# Reshaping a nanobody against a yippee-like protein

A methionine sits in a loop of the target, Protein yippee-like from Dimargaritaceae, flanked by a cysteine and a histidine. With two tyrosines on nearby strands and several neighbouring loop residues, it forms the site that our nanobody addresses. All structures and binding effects described here are computed, and none has been measured.

Target sequence: MGMKHKVYMDPKAVYSCSHCETHFTVQSELVSKNFTGRHGAAYLFHTVANVYDGKPCERTMLTGDHIVCDLYCMGCMHIVGWKYIKAFTKTEKYKENKSILEISILNRPRK

Starting nanobody: EVQLVESGGGLVQPGGSLRLSCAASGRTFSIFRMGWFRQAPGQEREFVALIEWSDGSTDYSDSAKGRFTISRDNAKNTVYLQMNSLKPEDTGVYFCAAGTLAPKSRAYWGQGTQVTVSS

Structure prediction before any mutation:
């Protein structure tokens, strides 16, 4: 399970910024594809790199209240998603410290 | 293309103040956001402050809040970082960055200006 470095890692396994191609995360970090962002489908990931966090703010969602911060691409400074800081509903706490990337701004891995 | 030139760095005692400037030139029409980042030796570059070009709204890292203020002068395409109550941990090279709306473009970066907080 933690032996993924023994397997050849295809560079095409990377999710990157569709605007500037900055690399954000890899397929093995994907938690769920069952999210919706501001502009369509969104994916939840364990960790995302090469972004910086905006100001935390409270956001009311269908699943309850959350504290989130916007994520900005370090390569082009565009907003690319958000990070869950706190979930106030117990069943939603699995989201805490995980990040959403919006599909409309991603280059997804091919195959 | 956009060129960014930082200035205003220097040596200052703890508790002192500095004002950094970043002048943008070239094809500045498409700039939508500017910001300041810093890098200490052996560390990754970290976010300090940003300002939205359209409405002037700002955001700060936790370490900058309450001590630093980003501002802009649209007539000169210049942003400023007023740094007050400086601490030794603020030491590093400060970089200005500009995001543009041009497709397939990366942010533009200045060469950096050194800030040293030391007695």
């Amino acid at each position: 399970m933690g032996m993924k470095h023994k397997v050849y890692m295809d560079p095409k396994a990377v999710y990157s910024c569709s605007h500037c191609e900055t690399h954000f995360t890899v397929q093995s970090e994907l938690v769920s594809k069952n999210f919706t962002g501001r502009h369509g489908a969104a994916y939840l990931f364990h960790t995302v790199a090469n972004v910086y966090d905006g100001k935390p703010c409270e956001r009311t969602m269908l699943t309850g209240d959350h504290i989130v911060c916007d994520l900005y691409c370090m390569g082009c400074m565009h907003i690319v998603g958000w990070k869950y800081i706190k979930a106030f509903t117990k069943t939603e706490k699995y989201k805490e410290n995980k990040s959403i990337l919006e599909i409309s701004i991603l280059n997804r891995p091919r195959k | 293309e956009v060129q960014l030139v930082e200035s205003g760095g220097g040596l200052v005692q703890p508790g002192g103040s500095l004002r950094l400037s970043c002048a943008a030139s070239g094809r500045t029409f498409s700039i939508f956001r500017m910001g300041w980042f810093r890098q200490a030796p052996g560390q990754e570059r970290e976010f300090v402050a940003l300002i939205e070009w359209s409405d002037g709204s700002t955001d700060y890292s936790d370490s900058a809040k309450g001590r630093f203020t980003i501002s802009r002068d649209n007539a000169k395409n210049t942003v400023y970082l007023q740094m007050n109550s400086l601490k030794p941990e603020d030491t590093g090279v400060y970089f200005c960055a500009a995001g543009t709306l041009a497709p397939k473009s990366r942010a533009y970066w200045g060469q950096g200006t050194q800030v040293t907080v030391s007695s």

Residues are numbered sequentially along each chain, without an antibody numbering scheme. At the start, binder Arg33 in CDR1 and Ala107 in CDR3 rest against the methionine, target Met77. Binder framework residues Phe37 and Phe47 meet target Tyr52, CDR2 reaches target Gly54, Lys55 and Tyr72, and CDR3 forms hydrogen bonds around target His19. Each design is built on and compared with the best one so far, called the parent.

## Design 1: Asp59Trp

Binder Asp59, in CDR2, lies against target Gly54 and Lys55 and hydrogen-bonds to the Lys55 backbone. Our model suggests that Asp59Trp enhances recognition of the target, and this design becomes the parent.

Tryptophan covers target Gly54, Lys55 and now Pro56, and bonds to the Asp53 backbone, while binder Leu50 loses contact with target Tyr72. The broad indole ring probably suits this stretch because glycine leaves the backbone accessible and proline offers a nonpolar face.

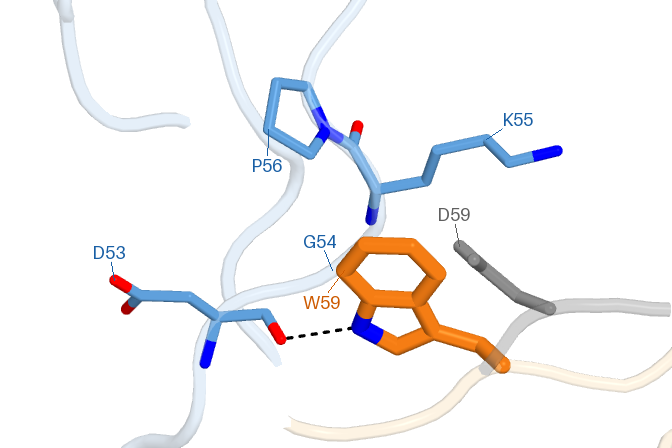
Asp59Trp beside target Asp53, Gly54, Lys55 and Pro56, with the old side chain gray, the new one orange and target residues blue. Throughout, dashed lines are the polar contacts of just the one model drawn; the text follows the consensus of the predictions, so the two can differ.

## Design 2: Glu52Gly/Ala107Leu

Binder Glu52, in CDR2, grazes target Tyr72. Binder Ala107 nestles against target Cys76 and Met77 and shares a backbone hydrogen bond with Gly75. Glu52Gly/Ala107Leu leaves the predicted hold on the target much looser, so the parent stays.

No reliable bound arrangement emerges. Leucine may crowd the target loop, or glycine may make CDR2 too flexible, but the two effects cannot be separated.

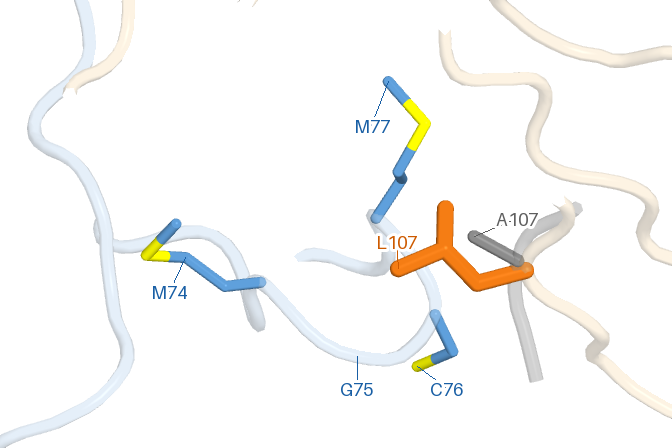
Ala107Leu laid onto the parent's pose, with target Met74, Gly75, Cys76 and Met77.

## Design 3: Gly35Leu

Binder Gly35, in CDR1, makes only glancing contact with target Met77. Under the Gly35Leu variant, interaction with the target is expected to be strongly disfavoured, and the mutation is dropped.

The model cannot place this binder with confidence. Leucine's branched, wholly nonpolar side chain may fit poorly near target Tyr52 and Met77, although one substitution cannot tell us whether shape or chemistry is responsible.

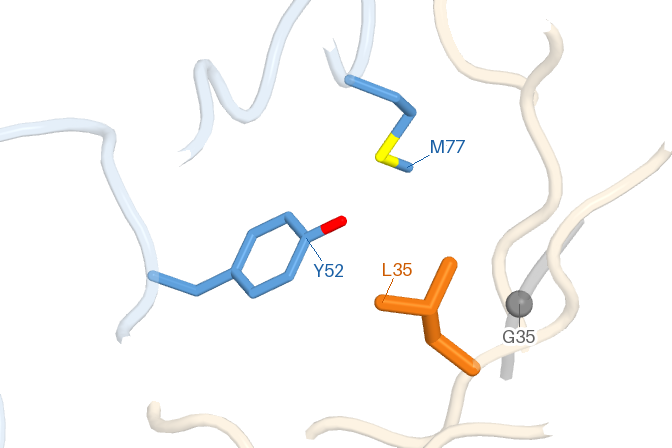
Gly35Leu with target Tyr52 and Met77.

## Design 4: Ala102Arg

Binder Ala102, in CDR3, has no consistent target contact in this parent. Our model suggests that Ala102Arg does not appreciably affect recognition, so the parent is retained.

Arg102 hydrogen-bonds to target His19 through its own backbone, which requires no arginine side chain. The added length and charge appear to find little use.

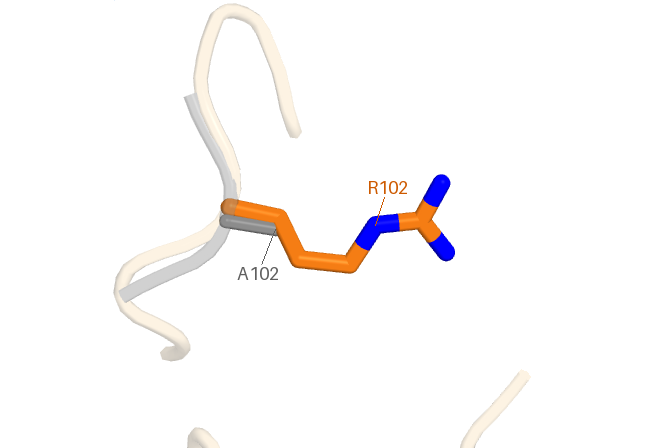
Ala102Arg, with no target residue near enough to be drawn.

## Design 5: Ser105Asp

Binder Ser105, in CDR3, brushes target His19, Cys20 and Cys76. Ser105Asp leaves the modelled hold looser than the parent's and is not kept.

Aspartate makes a backbone hydrogen bond to target His19, so the contacts alone do not explain the decline. One possibility is that its carboxylate gives up water without finding a compensating partner.

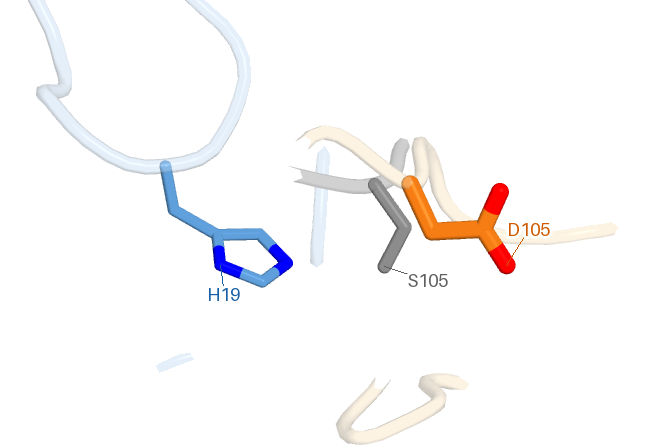
Ser105Asp beside target His19.

## Design 6: Ala98Pro

Binder Ala98, near the start of CDR3, lightly touches target Met77. With Ala98Pro, interaction is predicted to be heavily disfavoured, and the parent stands.

No dependable complex is found. Proline restricts backbone angles and removes an amide hydrogen, so it may distort the base from which CDR3 reaches the target.

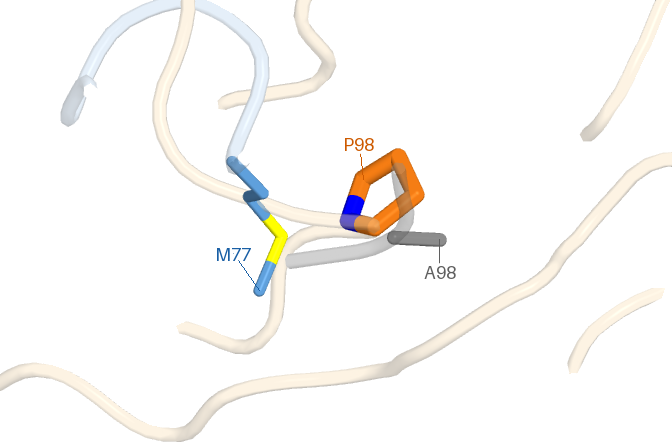
Ala98Pro superimposed on the parent's pose, with target Met77.

## Design 7: Phe32Met/Ala102Arg

Binder Phe32, in CDR1, leans on target His78, while binder Ala102 has no lasting partner. Our model suggests that Phe32Met/Ala102Arg enhances recognition, and both mutations pass into the new parent.

Met32 still meets target His78, Arg102 makes no steady contact, and binder Arg106 loses its bond to target Thr22. Since Ala102Arg alone is about neutral, the gain points to Phe32Met, at least alongside Arg102. Flexible methionine may settle against the histidine more easily than a rigid ring, though the contacts reveal no clear cause.

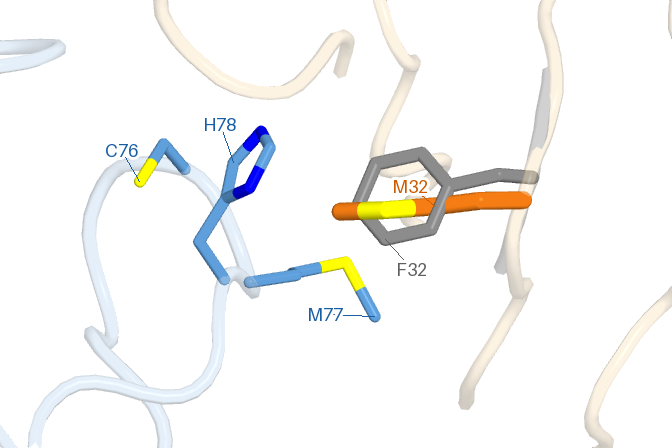
Phe32Met with target Cys76, Met77 and His78.

## Design 8: Arg33Ala/Glu52Lys

Binder Arg33 lies against target Tyr72 and Met77 and bonds to the Met77 backbone, while binder Glu52 just reaches Tyr72. Arg33Ala/Glu52Lys leaves the computed hold far looser, and both mutations are discarded.

The binder's placement becomes uncertain. Alanine cannot reproduce arginine's reach or side-chain hydrogen bonding, and lysine reverses a charge at the edge of the interface. Either could account for the loss.

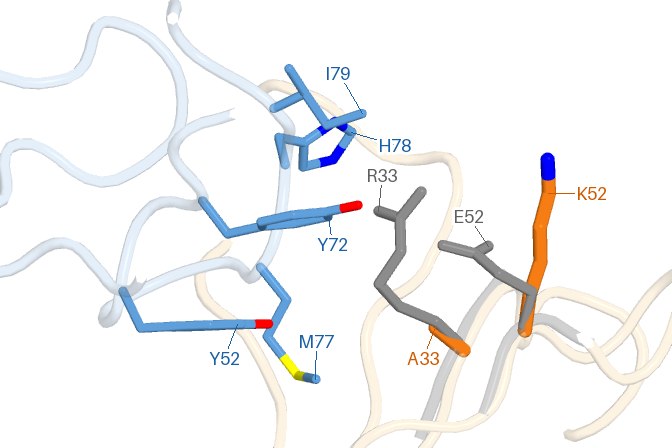
Arg33Ala/Glu52Lys laid onto the parent's pose, with target Tyr52, Tyr72, Met77, His78 and Ile79.

## Design 9: Trp59Asp

Binder Trp59 spans target Gly54, Lys55 and Pro56 and, in this parent, bonds to the Asp53 and Gly54 backbones. Under the Trp59Asp reversion, interaction is expected to be disfavoured, so tryptophan stays.

Aspartate recovers its original contacts but misses target Pro56, and a backbone bond gained between binder Arg102 and target His19 does not compensate. Reversing a mutation in a newer parent is a useful check, and this one supports the value of the ring's wider coverage.

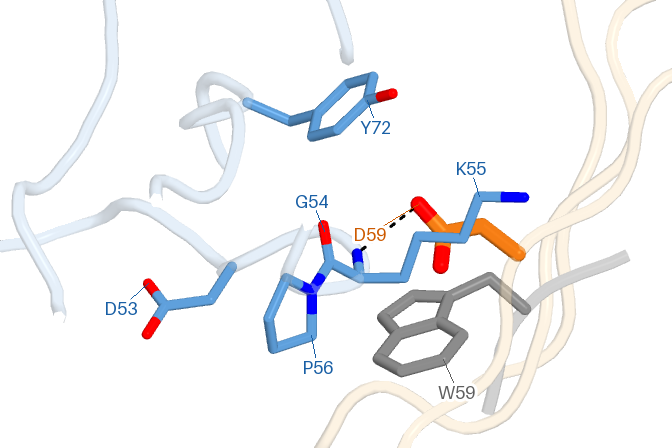
Trp59Asp with target Asp53, Gly54, Lys55, Pro56 and Tyr72.

## Design 10: Lys104His/Arg106Tyr

In CDR3, binder Lys104 and Arg106 hydrogen-bond to the backbones of target Ser18 and Cys20, respectively. Our model suggests that Lys104His/Arg106Tyr severely hinders recognition, and the parent is unchanged.

No convincing pose results. Long, flexible, positive side chains are well suited to reaching backbone carbonyls, and stiffer rings may miss them. We cannot assign the loss to either mutation alone.

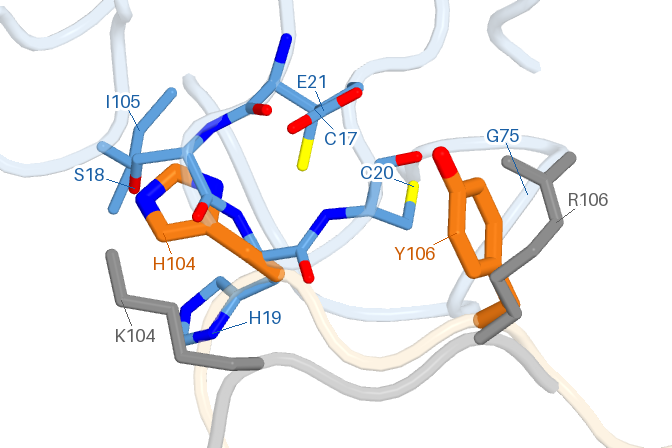
Lys104His/Arg106Tyr overlaid on the parent's pose, with target residues including Ser18, His19 and Cys20.

## Design 11: Trp59Gln

Binder Trp59 engages the target stretch from Asp53 to Pro56. Trp59Gln leaves the predicted hold much looser and is set aside.

Glutamine retains only the contact with target Gly54. It supplies neither tryptophan's broad surface nor the backbone bond that aspartate makes, which may explain the larger penalty. A side chain able to form hydrogen bonds still needs the geometry to make them.

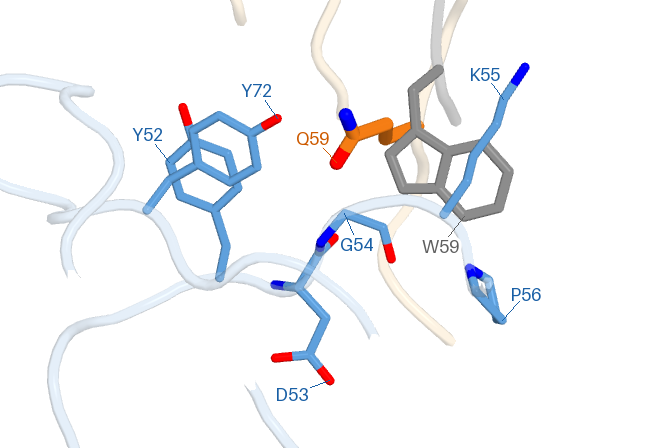
Trp59Gln with target Tyr52 through Pro56 and Tyr72.

## Design 12: Ser105Trp

In this parent, binder Ser105 pairs backbone to backbone with target His19. Under the Ser105Trp variant, interaction is predicted to be strongly disfavoured, so serine remains.

The model finds no trustworthy placement. A large indole probably cannot fit where CDR3 approaches the target loops carrying His19 and Cys76, in contrast to the surface facing binder position 59.

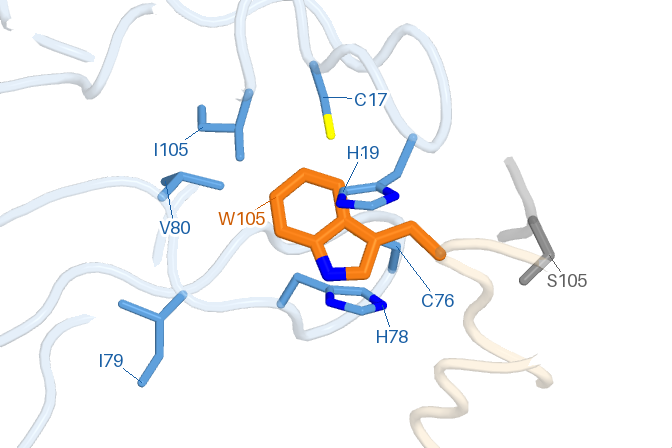
Ser105Trp laid onto the parent's pose, with target residues including His19, Cys76 and His78.

## Design 13: Ala107Lys

Binder Ala107 sets its methyl group by target Cys76 and Met77 while its backbone bonds to Gly75. Our model suggests that Ala107Lys greatly hinders recognition, and alanine is kept.

No bound position can be assigned confidently. A bond between backbones draws the chains close, probably leaving little room for a long side chain and little water for its charge.

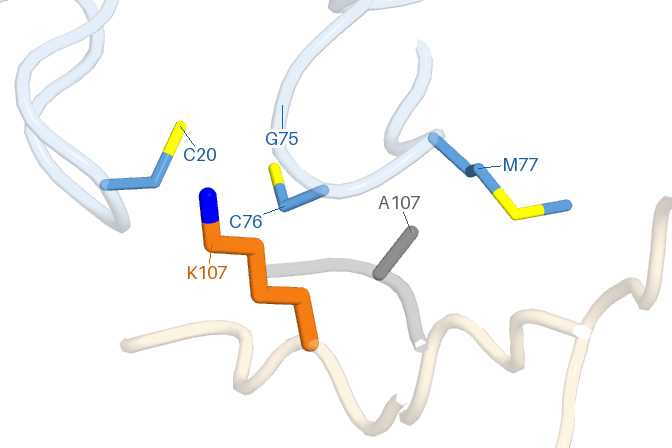
Ala107Lys with target Cys20, Gly75, Cys76 and Met77.

## Design 14: Ala97Val/Lys104Arg

Binder Ala97, at the base of CDR3, touches target Met77, and binder Lys104 bonds to the target Ser18 backbone. Ala97Val/Lys104Arg leaves the modelled hold looser, and neither mutation is carried forward.

Val97 still meets target Met77, as binder Met32 now does too, but Arg104 only skims target Ser18 and His19. The lost hydrogen bond or crowding by valine could be responsible. More contact with the methionine does not guarantee a better design.

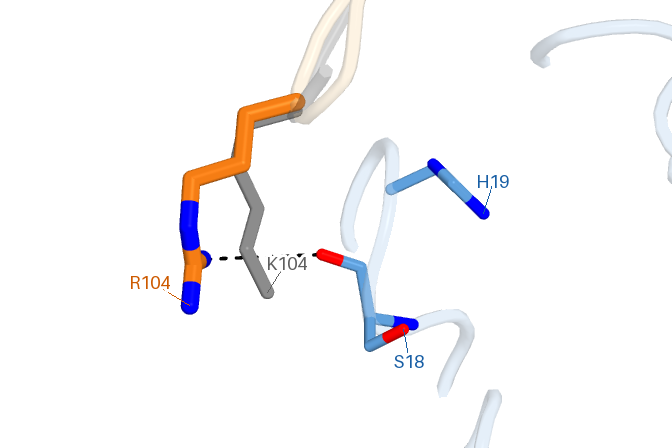
Lys104Arg beside target Ser18 and His19.

## Design 15: Ala107Pro

Binder Ala107 joins its backbone to that of target Gly75 and lies against Cys76 and Met77. With Ala107Pro, interaction is expected to be sharply disfavoured, and the parent stays.

The complex cannot be modelled reliably. Proline is compact and nonpolar, but its ring constrains the backbone and replaces the amide hydrogen, which could disrupt the pairing with target Gly75.

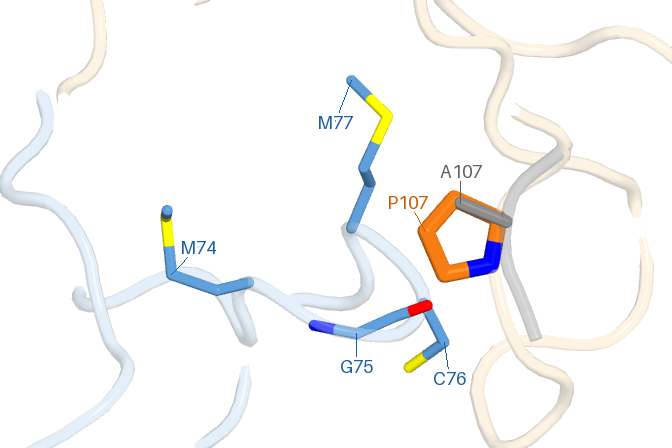
Ala107Pro superimposed on the parent's pose, with target Met74 through Met77.

## Design 16: Ser105Asp

Binder Ser105, whose backbone bonds to target His19, now takes aspartate in the parent carrying Met32 and Arg102. Our model suggests that Ser105Asp hinders recognition here too, so it is again dropped.

Asp105 loses the bond and merely brushes target Cys76. A penalty in both parents, with or without a His19 bond, suggests that the carboxylate itself is poorly accommodated.

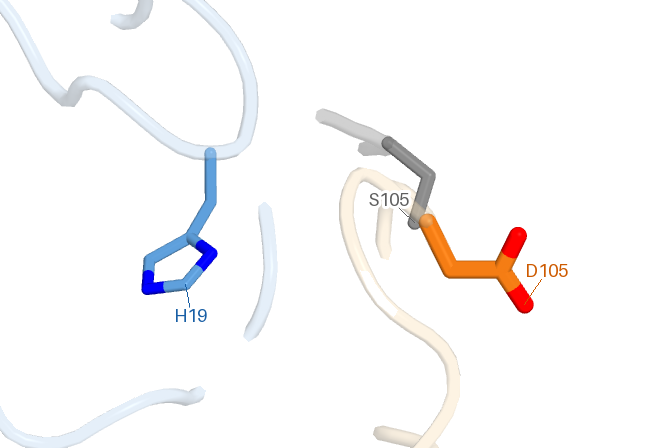
Ser105Asp with target His19.

## Design 17: Gly99Tyr

Binder Gly99, in CDR3, is in faint contact with target Cys76 and Met77. Gly99Tyr leaves the computed hold far looser, and glycine is retained.

No credible pose emerges. Tyrosine may collide with the target loop, or CDR3 may need a backbone shape that glycine adopts more easily. Sparse contact does not necessarily mean spare room.

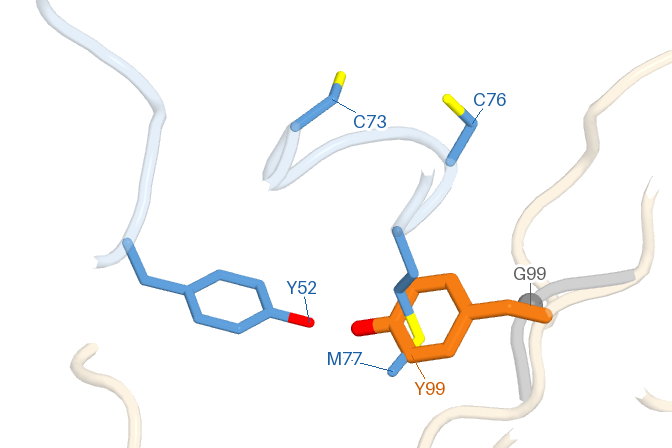
Gly99Tyr overlaid on the parent's pose, with target Tyr52, Cys73, Cys76 and Met77.

## Design 18: Ala97Tyr/Ala107Trp

Binder Ala97 and Ala107 both border target Met77, and Ala107 also engages target Gly75 and Cys76. Under the Ala97Tyr/Ala107Trp variant, interaction is predicted to be heavily disfavoured, so both alanines stay.

The model cannot settle on a complex. Two large rings plausibly fill the space that the methionine occupies, although their separate contributions are unknown.

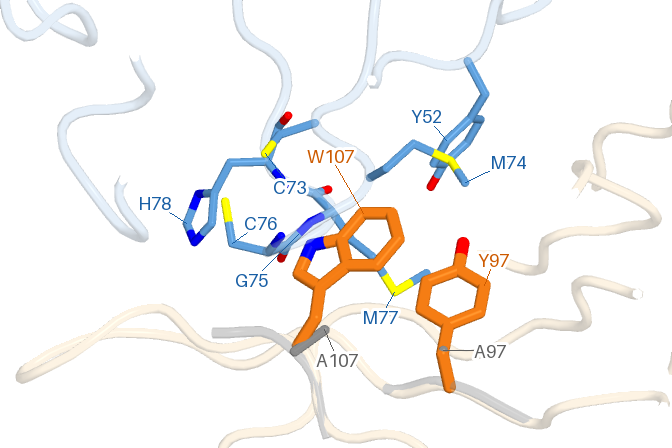
Ala97Tyr/Ala107Trp laid onto the parent's pose, with target Tyr52 and Cys73 through His78.

## Design 19: Gly35Asn

Binder Gly35, having no side chain, scarcely reaches target Met77. Our model suggests that Gly35Asn enhances recognition, and the mutation is kept.

Asn35 hydrogen-bonds to target Tyr52 and rests against Met77, which binder Trp109 now also touches. In exchange, binder Arg33 stops packing against target Met77, binder Leu50 loses contact with target Tyr52, and binder Trp59 gives up its bond to target Asp53. Asparagine is only somewhat smaller than leucine, so its advantage probably lies in a flat, polar amide that can partner the tyrosine.

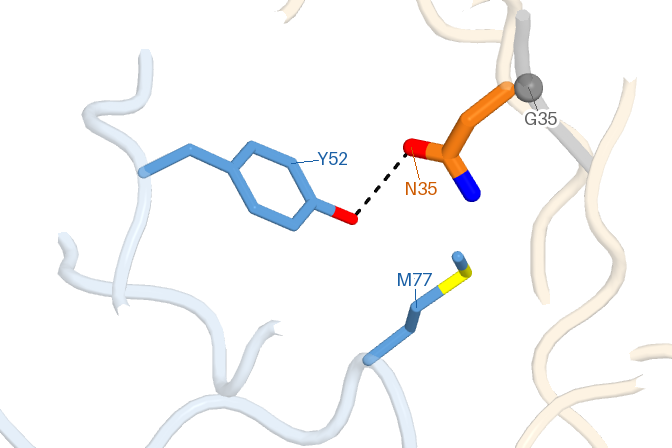
Gly35Asn with target Tyr52 and Met77.

## What this target wants from a binder

Design 19 is the best overall, carrying Phe32Met/Gly35Asn/Asp59Trp/Ala102Arg. It is predicted to bind far better than the starting nanobody, with moderate confidence in the modelled interface.

Final sequence: EVQLVESGGGLVQPGGSLRLSCAASGRTFSIMRMNWFRQAPGQEREFVALIEWSDGSTWYSDSAKGRFTISRDNAKNTVYLQMNSLKPEDTGVYFCAAGTLRPKSRAYWGQGTQVTVSS

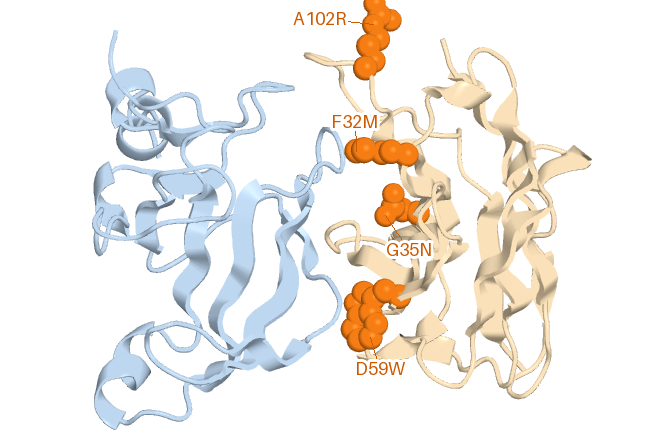
The whole final complex, with the target pale blue, the binder pale orange and side chains that differ from the start as orange spheres.

The predictions favour a close-fitting pocket for target Met77, lined by binder Asn35, Phe37, Ala97, Ala107 and Trp109. Position 35 does best with an amide that also reaches target Tyr52, and position 107 with a small residue whose backbone can pair with target Gly75. Around the pocket, binder Phe37 and Phe47 meet target Tyr52, while binder Arg33 and Leu50 meet target Tyr72, although none of these four is tested individually.

Farther out, the predictions favour a broad aromatic ring at binder position 59 over target Gly54 to Pro56, and flexible methionine at position 32 against target His78. Along target Ser18 to Cys20, they support keeping the binder's long hydrogen-bond donors, Lys104 and Arg106, on either side of small, neutral Ser105. Position 102 accepts alanine or arginine.

The binder changes they advise against are leucine at 35, glutamine or aspartate at 59, proline at 98 or 107, aspartate at 105, and large side chains at 99, 105 or 107, where CDR3 appears to need a close approach to the target.